# Nanobody design against a putative Geobacteraceae lipoprotein

The nanobody covered a largely helical surface on a putative lipoprotein from Geobacteraceae: two helical stretches and the short loop between them. This surface is rich in glutamate and glutamine, with a few leucines among the polar side chains.

Target sequence: MKKSALLMMLFLALATACSSGEDKSKELFQTAQLEENQNNIEHAKQLYKEIVTKYPKSKLAKQAQERLDSL

Starting nanobody: QVQLVESGGGLVQAGGSLRLSCAASGITSSINRMGWYRQAPGKERELVAGINIRDGSTYYADSVKGRFTISRDNAKNTVYLQMNSLKPEDTAVYYCAAYGLGDEPKTYWGQGTQVTVSS

Structure prediction before any mutation:
């Protein structure tokens, strides 16, 4: 196996992981917003915390932390 | 179109058990969570239990932990709420809910089933 093929496979795995993490953080964030709108604040906080802890590099992690701080 | 139909409610003595069922139709790939809410007379609707239908993870309100169990039959698109050690405080209309995510997130609701727990 040539090193370039292995490196490309590693790059694809990293890209896939980042895309999957953004998809999961988006699902959690939308769910948390629905819960917050329904006055389920404790469950909404749990969901925002999950984004911050499991997906800290997600674009939504900063927004999730801001919601946590204001709740 | 997402449709949710609850069943299994009724009158039960304190300490008894009931099992609620929520039959779902029209479930799309945008639906990732289902759950049970309840509303007692004069109170706001509150989340009781939830389940992620993709990975099976669950959530419970503190007031029902250890007494209620949410579960899902993957083959039937049906979510259950097993309610044990029922208390008069559990008396409410119980609603099935489904969360649709995507461009316009929204919650879908069933019509509700009455649970009455007598002392």
């Amino acid at each position: 196996m040539k090193k370039s093929a292995l490196l490309m496979m590693l790059f694809l795995a990293l890209a896939t992981a980042c895309s999957s993490g953004e998809d999961k953080s988006k699902e959690l964030f939308q769910t948390a917003q629905l819960e917050e709108n329904q006055n389920n604040i404790e469950h909404a906080k749990q969901l925002y915390k999950e984004i911050v802890t499991k997906y800290p590099k997600s674009k939504l992690a900063k927004q999730a932390q801001e919601r946590l701080d204001s709740l | 179109q997402v449709q949710l139909v609850e069943s299994g409610g009724g009158l039960v003595q304190a300490g008894g058990s009931l099992r609620l069922s929520c039959a779902a139709s029209g479930i799309t790939s945008s639906i990732n969570r289902m759950g049970w809410y309840r509303q007692a007379p004069g109170k706001e609707r509150e989340l009781v239990a939830g389940i992620n239908i993709r990975d099976g993870s669950t959530y419970y309100a503190d007031s029902v932990k250890g007494r209620f169990t949410i579960s899902r039959d993957n083959a039937k698109n049906t979510v259950y709420l097993q309610m044990n050690s029922l208390k008069p405080e559990d008396t409410a209309v119980y609603y099935c809910a489904a969360y649709g995510l995507g461009d316009e997130p929204k919650t879908y609701w069933g019509q509700g089933t009455q649970v009455t727990v007598s002392s």

Residues are numbered sequentially along each chain, not by an antibody scheme. All structures and changes in binding came from calculation, not experiment.

At the start, the binder's CDR3 lay along the target from Glu27 to Gln38, while its CDR2 residue Tyr59 rested on target His43 and Gln46. CDR1 and the framework added further contacts. Each mutant was made from, and compared with, the best design so far, called the reference.

## 1. P105W, K106I and T107V

The CDR3 swaps P105W, K106I and T107V were predicted to weaken binding. Binder Pro105 had rested on target Gln30 and Leu34, Lys106 had grazed that leucine, and Thr107 had hydrogen-bonded to target Gln38. The mutant could not be placed reliably. Valine lacks threonine's hydroxyl and tryptophan is much bulkier than proline, so several causes were possible.

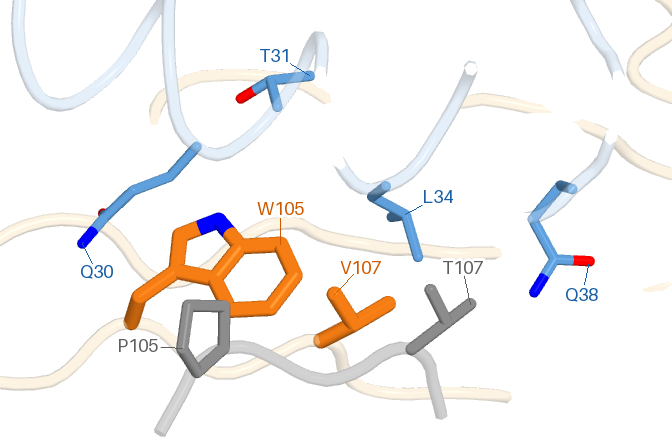
P105W and T107V beside target Gln30, Leu34 and Gln38, with old side chains in gray, new ones in orange and target residues in blue. In every panel, a dashed line is a polar contact in that particular model; the text counts only contacts that most of the models share.

## 2. T107G

The single CDR3 swap T107G was disfavored by the calculation. No dependable complex emerged. Glycine may have cost the hydrogen bond to target Gln38, or made the base of the loop too flexible.

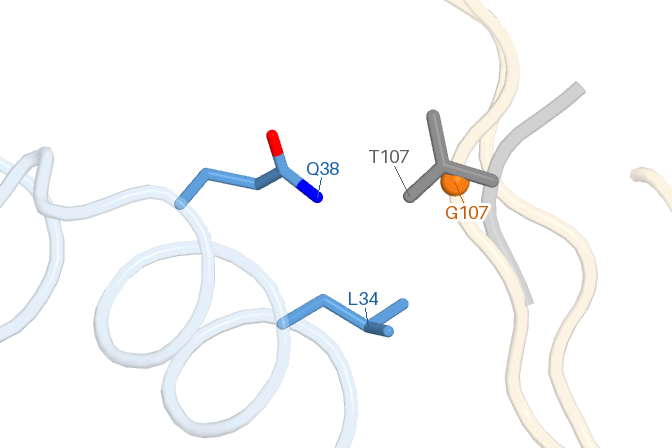
T107G beside target Leu34 and Gln38.

## 3. N32V, R33Y and N52R

Combining N32V and R33Y in CDR1 with N52R in CDR2 gave a predicted gain, and this mutant became the reference. Binder Val32 packed against target Glu27, which the asparagine had only brushed. Tyr33 kept the arginine's contact with target Thr31 and added packing and a hydrogen bond to target His43. Where Asn52 had lacked a steady partner, Arg52 formed a salt bridge with target Glu50.

Binder Arg54 also came against target Lys24, despite their like charges. The new packing and charge pairing plausibly outweighed that repulsion, though no swap could be credited alone.

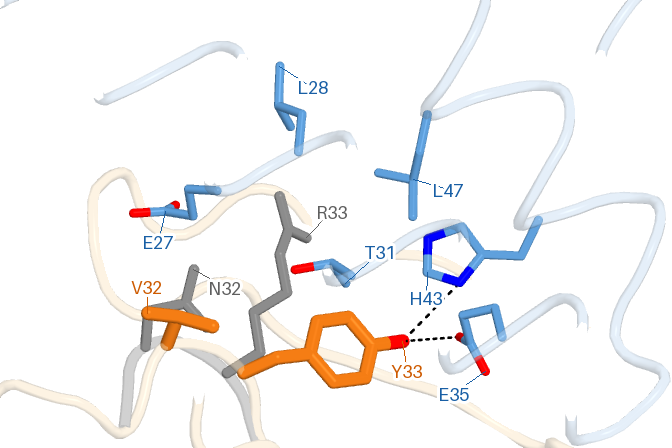
R33Y and N32V with nearby target residues, including Glu27, Thr31 and His43.

## 4. G100I and L101F

In CDR3, G100I and L101F were predicted to strengthen binding, and both were carried forward. Binder Phe101 retained the leucine's contacts with target Glu27 and Gln30 and also reached target Lys26. Ile100 grazed target Gln30, where glycine had made no lasting contact. The flat ring may have suited the methylene groups of these long polar side chains, and isoleucine may have stiffened the loop.

Elsewhere, binder Arg52 gained packing on target Leu28, as did binder Pro105 on target Gln30. Target Asn40 exchanged its hydrogen bond with binder Tyr37 for a backbone one with binder Leu47, and binder Tyr33 lost its hydrogen bond to target His43.

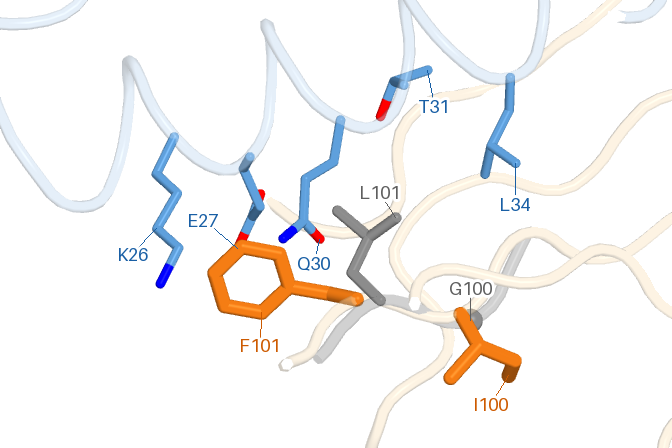
L101F and G100I with target residues including Lys26, Glu27 and Gln30.

## 5. Y59N and F101R

Y59N in CDR2 and F101R in CDR3 produced a large predicted loss. The binder gave up two aromatic rings, one against target His43 and Gln46, the other against target Lys26, Glu27 and Gln30. Its position became uncertain. Asparagine offers less packing surface, and arginine might have been repelled by the target lysine.

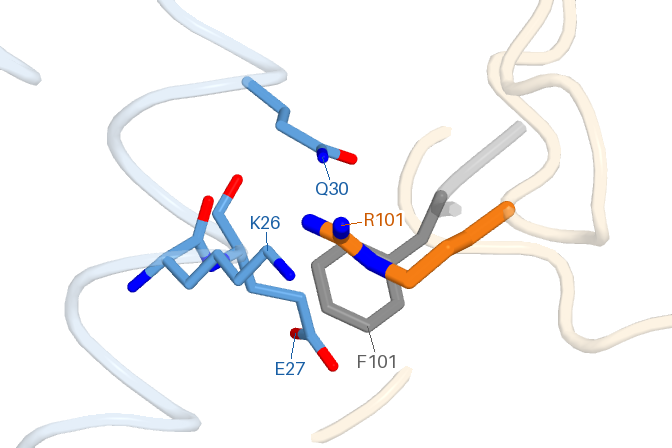
F101R, laid onto the reference pose, beside target Lys26, Glu27 and Gln30.

## 6. Y59K

With Y59K alone, the mutant was expected to be a much weaker binder. Although it had no reliable placement, it isolated the importance of binder Tyr59. A flexible, charged lysine probably could not replace the ring against target His43 and Gln46, even with target Glu42 nearby.

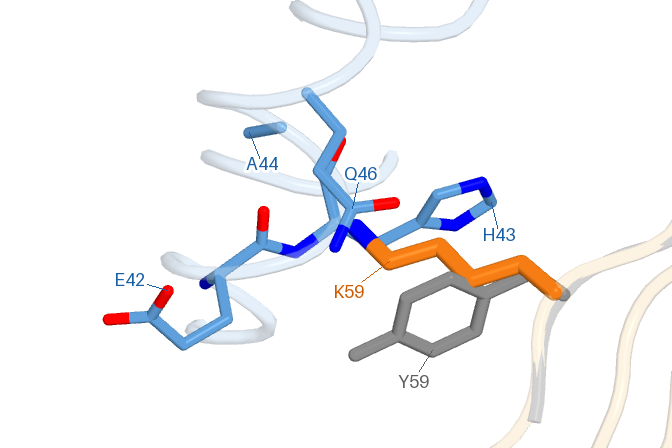
Y59K, laid onto the reference pose, near target Glu42, His43 and Gln46.

## 7. Y33F and R52K

The calculation strongly disfavored Y33F in CDR1 paired with R52K in CDR2. Binder Tyr33 had lain against target Thr31 and His43, while Arg52 had touched target Leu28 and paired with target Glu50. The swaps preserved a ring and a positive charge, yet yielded no trustworthy complex. This suggested a need for the tyrosine hydroxyl, for arginine's reach and branched guanidinium group, or for both.

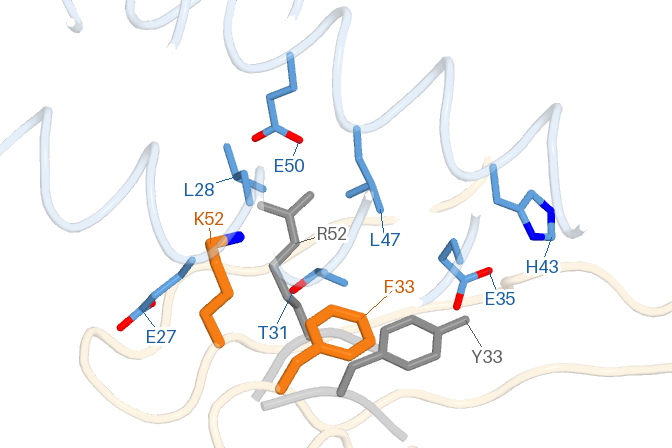
Y33F and R52K with target residues including Leu28, Thr31, His43 and Glu50.

## 8. R52Y and I100V

R52Y in CDR2 and I100V in CDR3 were predicted to weaken binding greatly. Neutral tyrosine could not reproduce the salt bridge to target Glu50, whereas valine merely trimmed a side chain that had hardly reached target Gln30. The lost charge was the likelier cause, but the swaps were not separated and the mutant's contacts were unresolved.

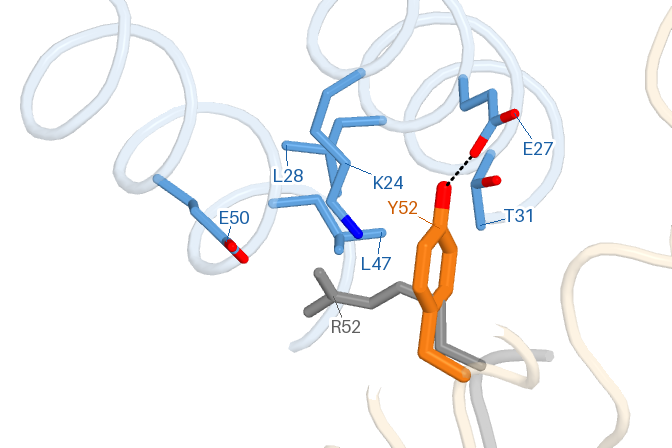
R52Y with target residues including Leu28, Leu47 and Glu50.

## 9. R54S and G102L

R54S in CDR2 with G102L in CDR3 brought a predicted loss. In the reference, binder Arg54 lay against target Lys24 and formed a salt bridge with target Glu27; the short serine only skimmed both. Leu102 lost the backbone hydrogen bond that glycine had made to target Gln30 and found no steady replacement.

Binder Arg52 also came off target Leu28, and binder Phe101 off target Lys26, suggesting that both loops had shifted.

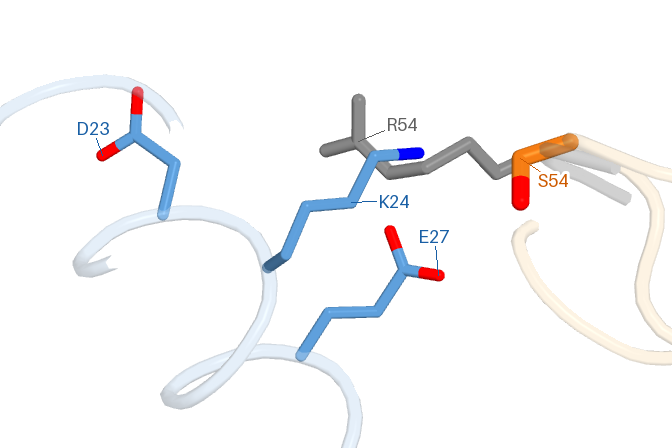
R54S beside target Asp23, Lys24 and Glu27.

## 10. V32N, R54G and F101Y

V32N, R54G and F101Y, one swap in each CDR, were heavily disfavored by the calculation. All three replaced residues had contacted target Glu27, and no clear binding arrangement remained. Removing the salt bridge while making two packing side chains more polar may have undone that cluster.

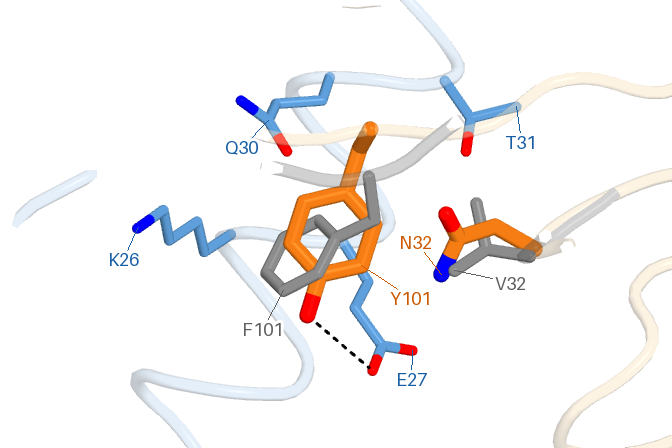
F101Y and V32N near target Lys26, Glu27, Gln30 and Thr31.

## 11. F101W and G102Y

The adjacent CDR3 swaps F101W and G102Y were expected to make a far weaker binder. Binder Phe101 had covered target Lys26, Glu27 and Gln30, and Gly102 had made a backbone hydrogen bond to that glutamine. Larger side chains may have crowded the helix or distorted the loop, though the modelled complex was too uncertain to tell.

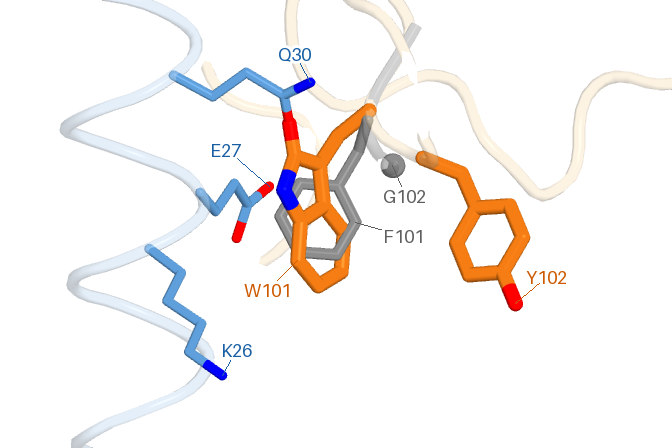
F101W and G102Y beside target Lys26, Glu27 and Gln30.

## 12. T107S

T107S in CDR3 was favored by the calculation and joined the reference. By this stage binder Thr107 only brushed target Leu34 and Gln38, and serine made no persistent contact, so the contacts did not explain the gain. Dropping a methyl group while keeping the hydroxyl may have suited the loop's own conformation.

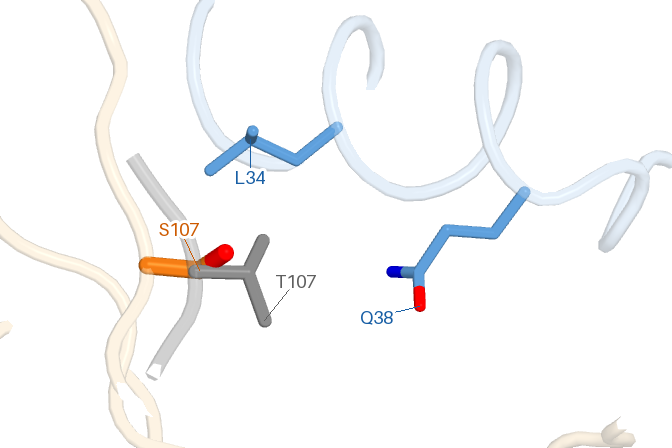
T107S beside target Leu34 and Gln38.

## 13. Y99P, F101H and K106Y

The CDR3 swaps Y99P, F101H and K106Y led to a large predicted loss. Binder Tyr99 had packed against target Thr31, Leu34 and Glu35 and hydrogen-bonded to target Glu35 and Gln38. Proline lacks both its aromatic ring and its hydroxyl. With no reliable model, harm could equally not be excluded from the more polar His101, or from Tyr106 replacing a lysine that had scarcely met the target.

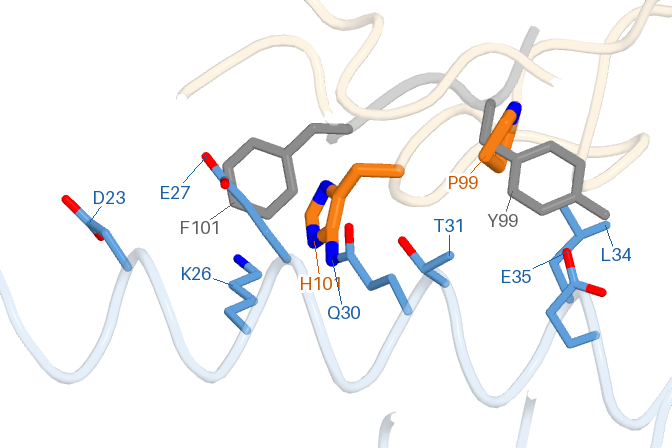
Y99P and F101H with target residues including Glu27, Thr31, Leu34 and Glu35.

## 14. E104W

E104W in CDR3 was predicted to weaken binding. The glutamate had only grazed target Gln30, whereas tryptophan packed against both it and target Leu34. However, binder Phe101 and Pro105 lost their packing on that glutamine, and Gly102 lost its backbone hydrogen bond to it. The new ring apparently displaced interactions worth more than those it added.

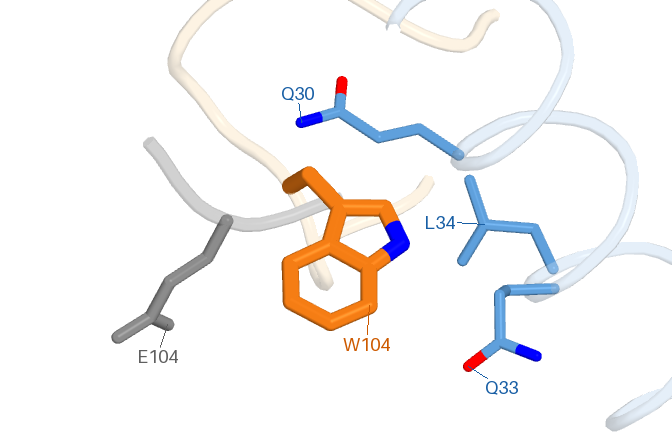
E104W beside target Gln30, Gln33 and Leu34.

## 15. R52N, R54G and F101Y

A mutant carrying R52N and R54G in CDR2 and F101Y in CDR3 was expected to be a much weaker binder. It lacked the arginines that had paired with target Glu50 and Glu27, and could not be positioned with confidence. Lost charge pairing was a plausible cause, although the hydroxyl added at binder position 101 may have contributed.

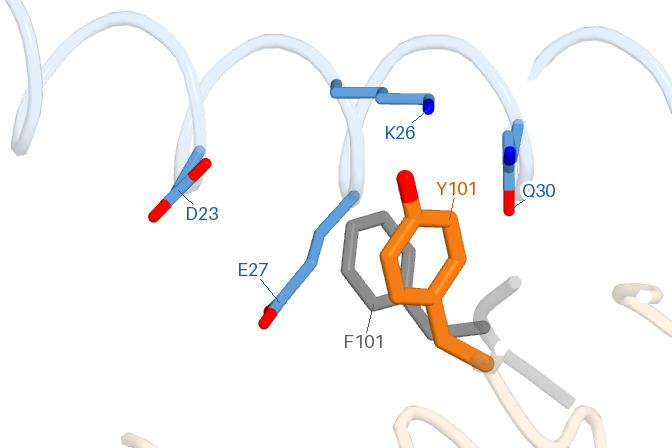
F101Y, laid onto the reference pose, near target Asp23, Lys26, Glu27 and Gln30.

## 16. Y99K, P105I and K106N

The calculation strongly disfavored Y99K, P105I and K106N in CDR3. Binder Tyr99 and Pro105 had both rested on target Leu34, which Lys106 had touched lightly. The new contacts could not be established. Losing the aromatic ring and proline's backbone constraint may have spoiled the fit around that leucine.

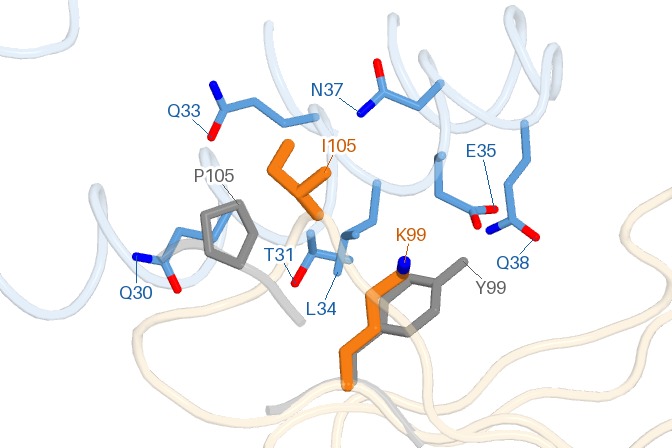
Y99K and P105I, laid onto the reference pose, with target residues including Gln30, Leu34, Glu35 and Gln38.

## 17. Y59R, G102L and D103E

Y59R in CDR2, together with G102L and D103E in CDR3, gave a large predicted loss. Binder Asp103 had made only glancing contact with target Gln30, but the other swaps put at risk the backbone hydrogen bond to it and the packing on target His43 and Gln46. No dependable arrangement was found, as with the other replacements of binder Tyr59.

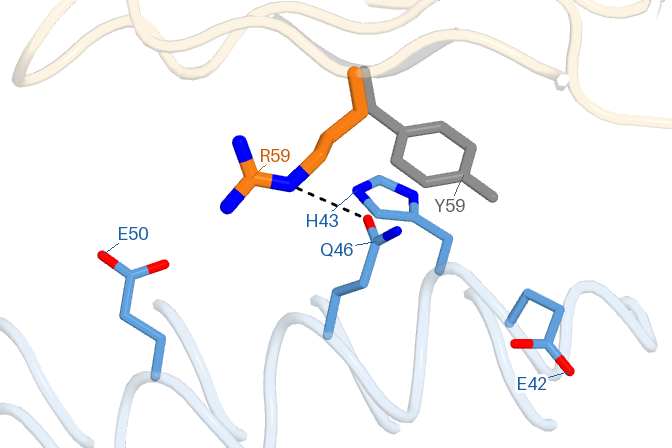
Y59R near target Glu42, His43, Gln46 and Glu50.

## The best design and what this target wants

The best design was mutant 12, carrying N32V, R33Y, N52R, G100I, L101F and T107S. It was predicted to bind far more strongly than the starting nanobody, with a confidently modelled interface.

Final nanobody: QVQLVESGGGLVQAGGSLRLSCAASGITSSIVYMGWYRQAPGKERELVAGIRIRDGSTYYADSVKGRFTISRDNAKNTVYLQMNSLKPEDTAVYYCAAYIFGDEPKSYWGQGTQVTVSS

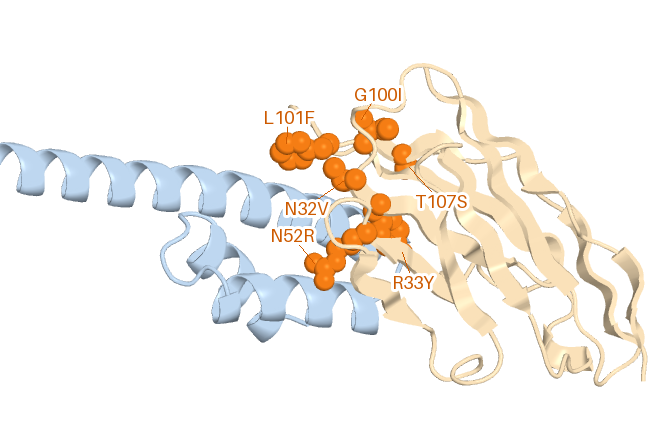
The whole final complex, with the target in pale blue, the binder in pale orange and side chains that differ from the start as orange spheres.

The predictions favored aromatic rings against the target's helices: binder Tyr33 on target Thr31 and His43, Tyr59 on target His43 and Gln46, Tyr99 on target Thr31, Leu34 and Glu35, and Phe101 on target Lys26, Glu27 and Gln30. They also favored arginines at binder positions 52 and 54, paired with target Glu50 and Glu27. Of these residues, only Tyr59 was tested alone.

Around this core, the favored binder had hydrophobic Val32 and Ile100, a small polar Ser107, and Gly102 and Pro105 fitted against target Gln30. Its framework residues Tyr37, Leu47 and Trp109, never varied, contacted the target between Glu35 and His43.

The calculations argued against positive side chains in place of the rings, against removing the CDR2 arginines, and against added bulk at binder positions 102, 104 and 105. Even conservative swaps could bring a large predicted loss, so any new contact should be weighed against those it might displace.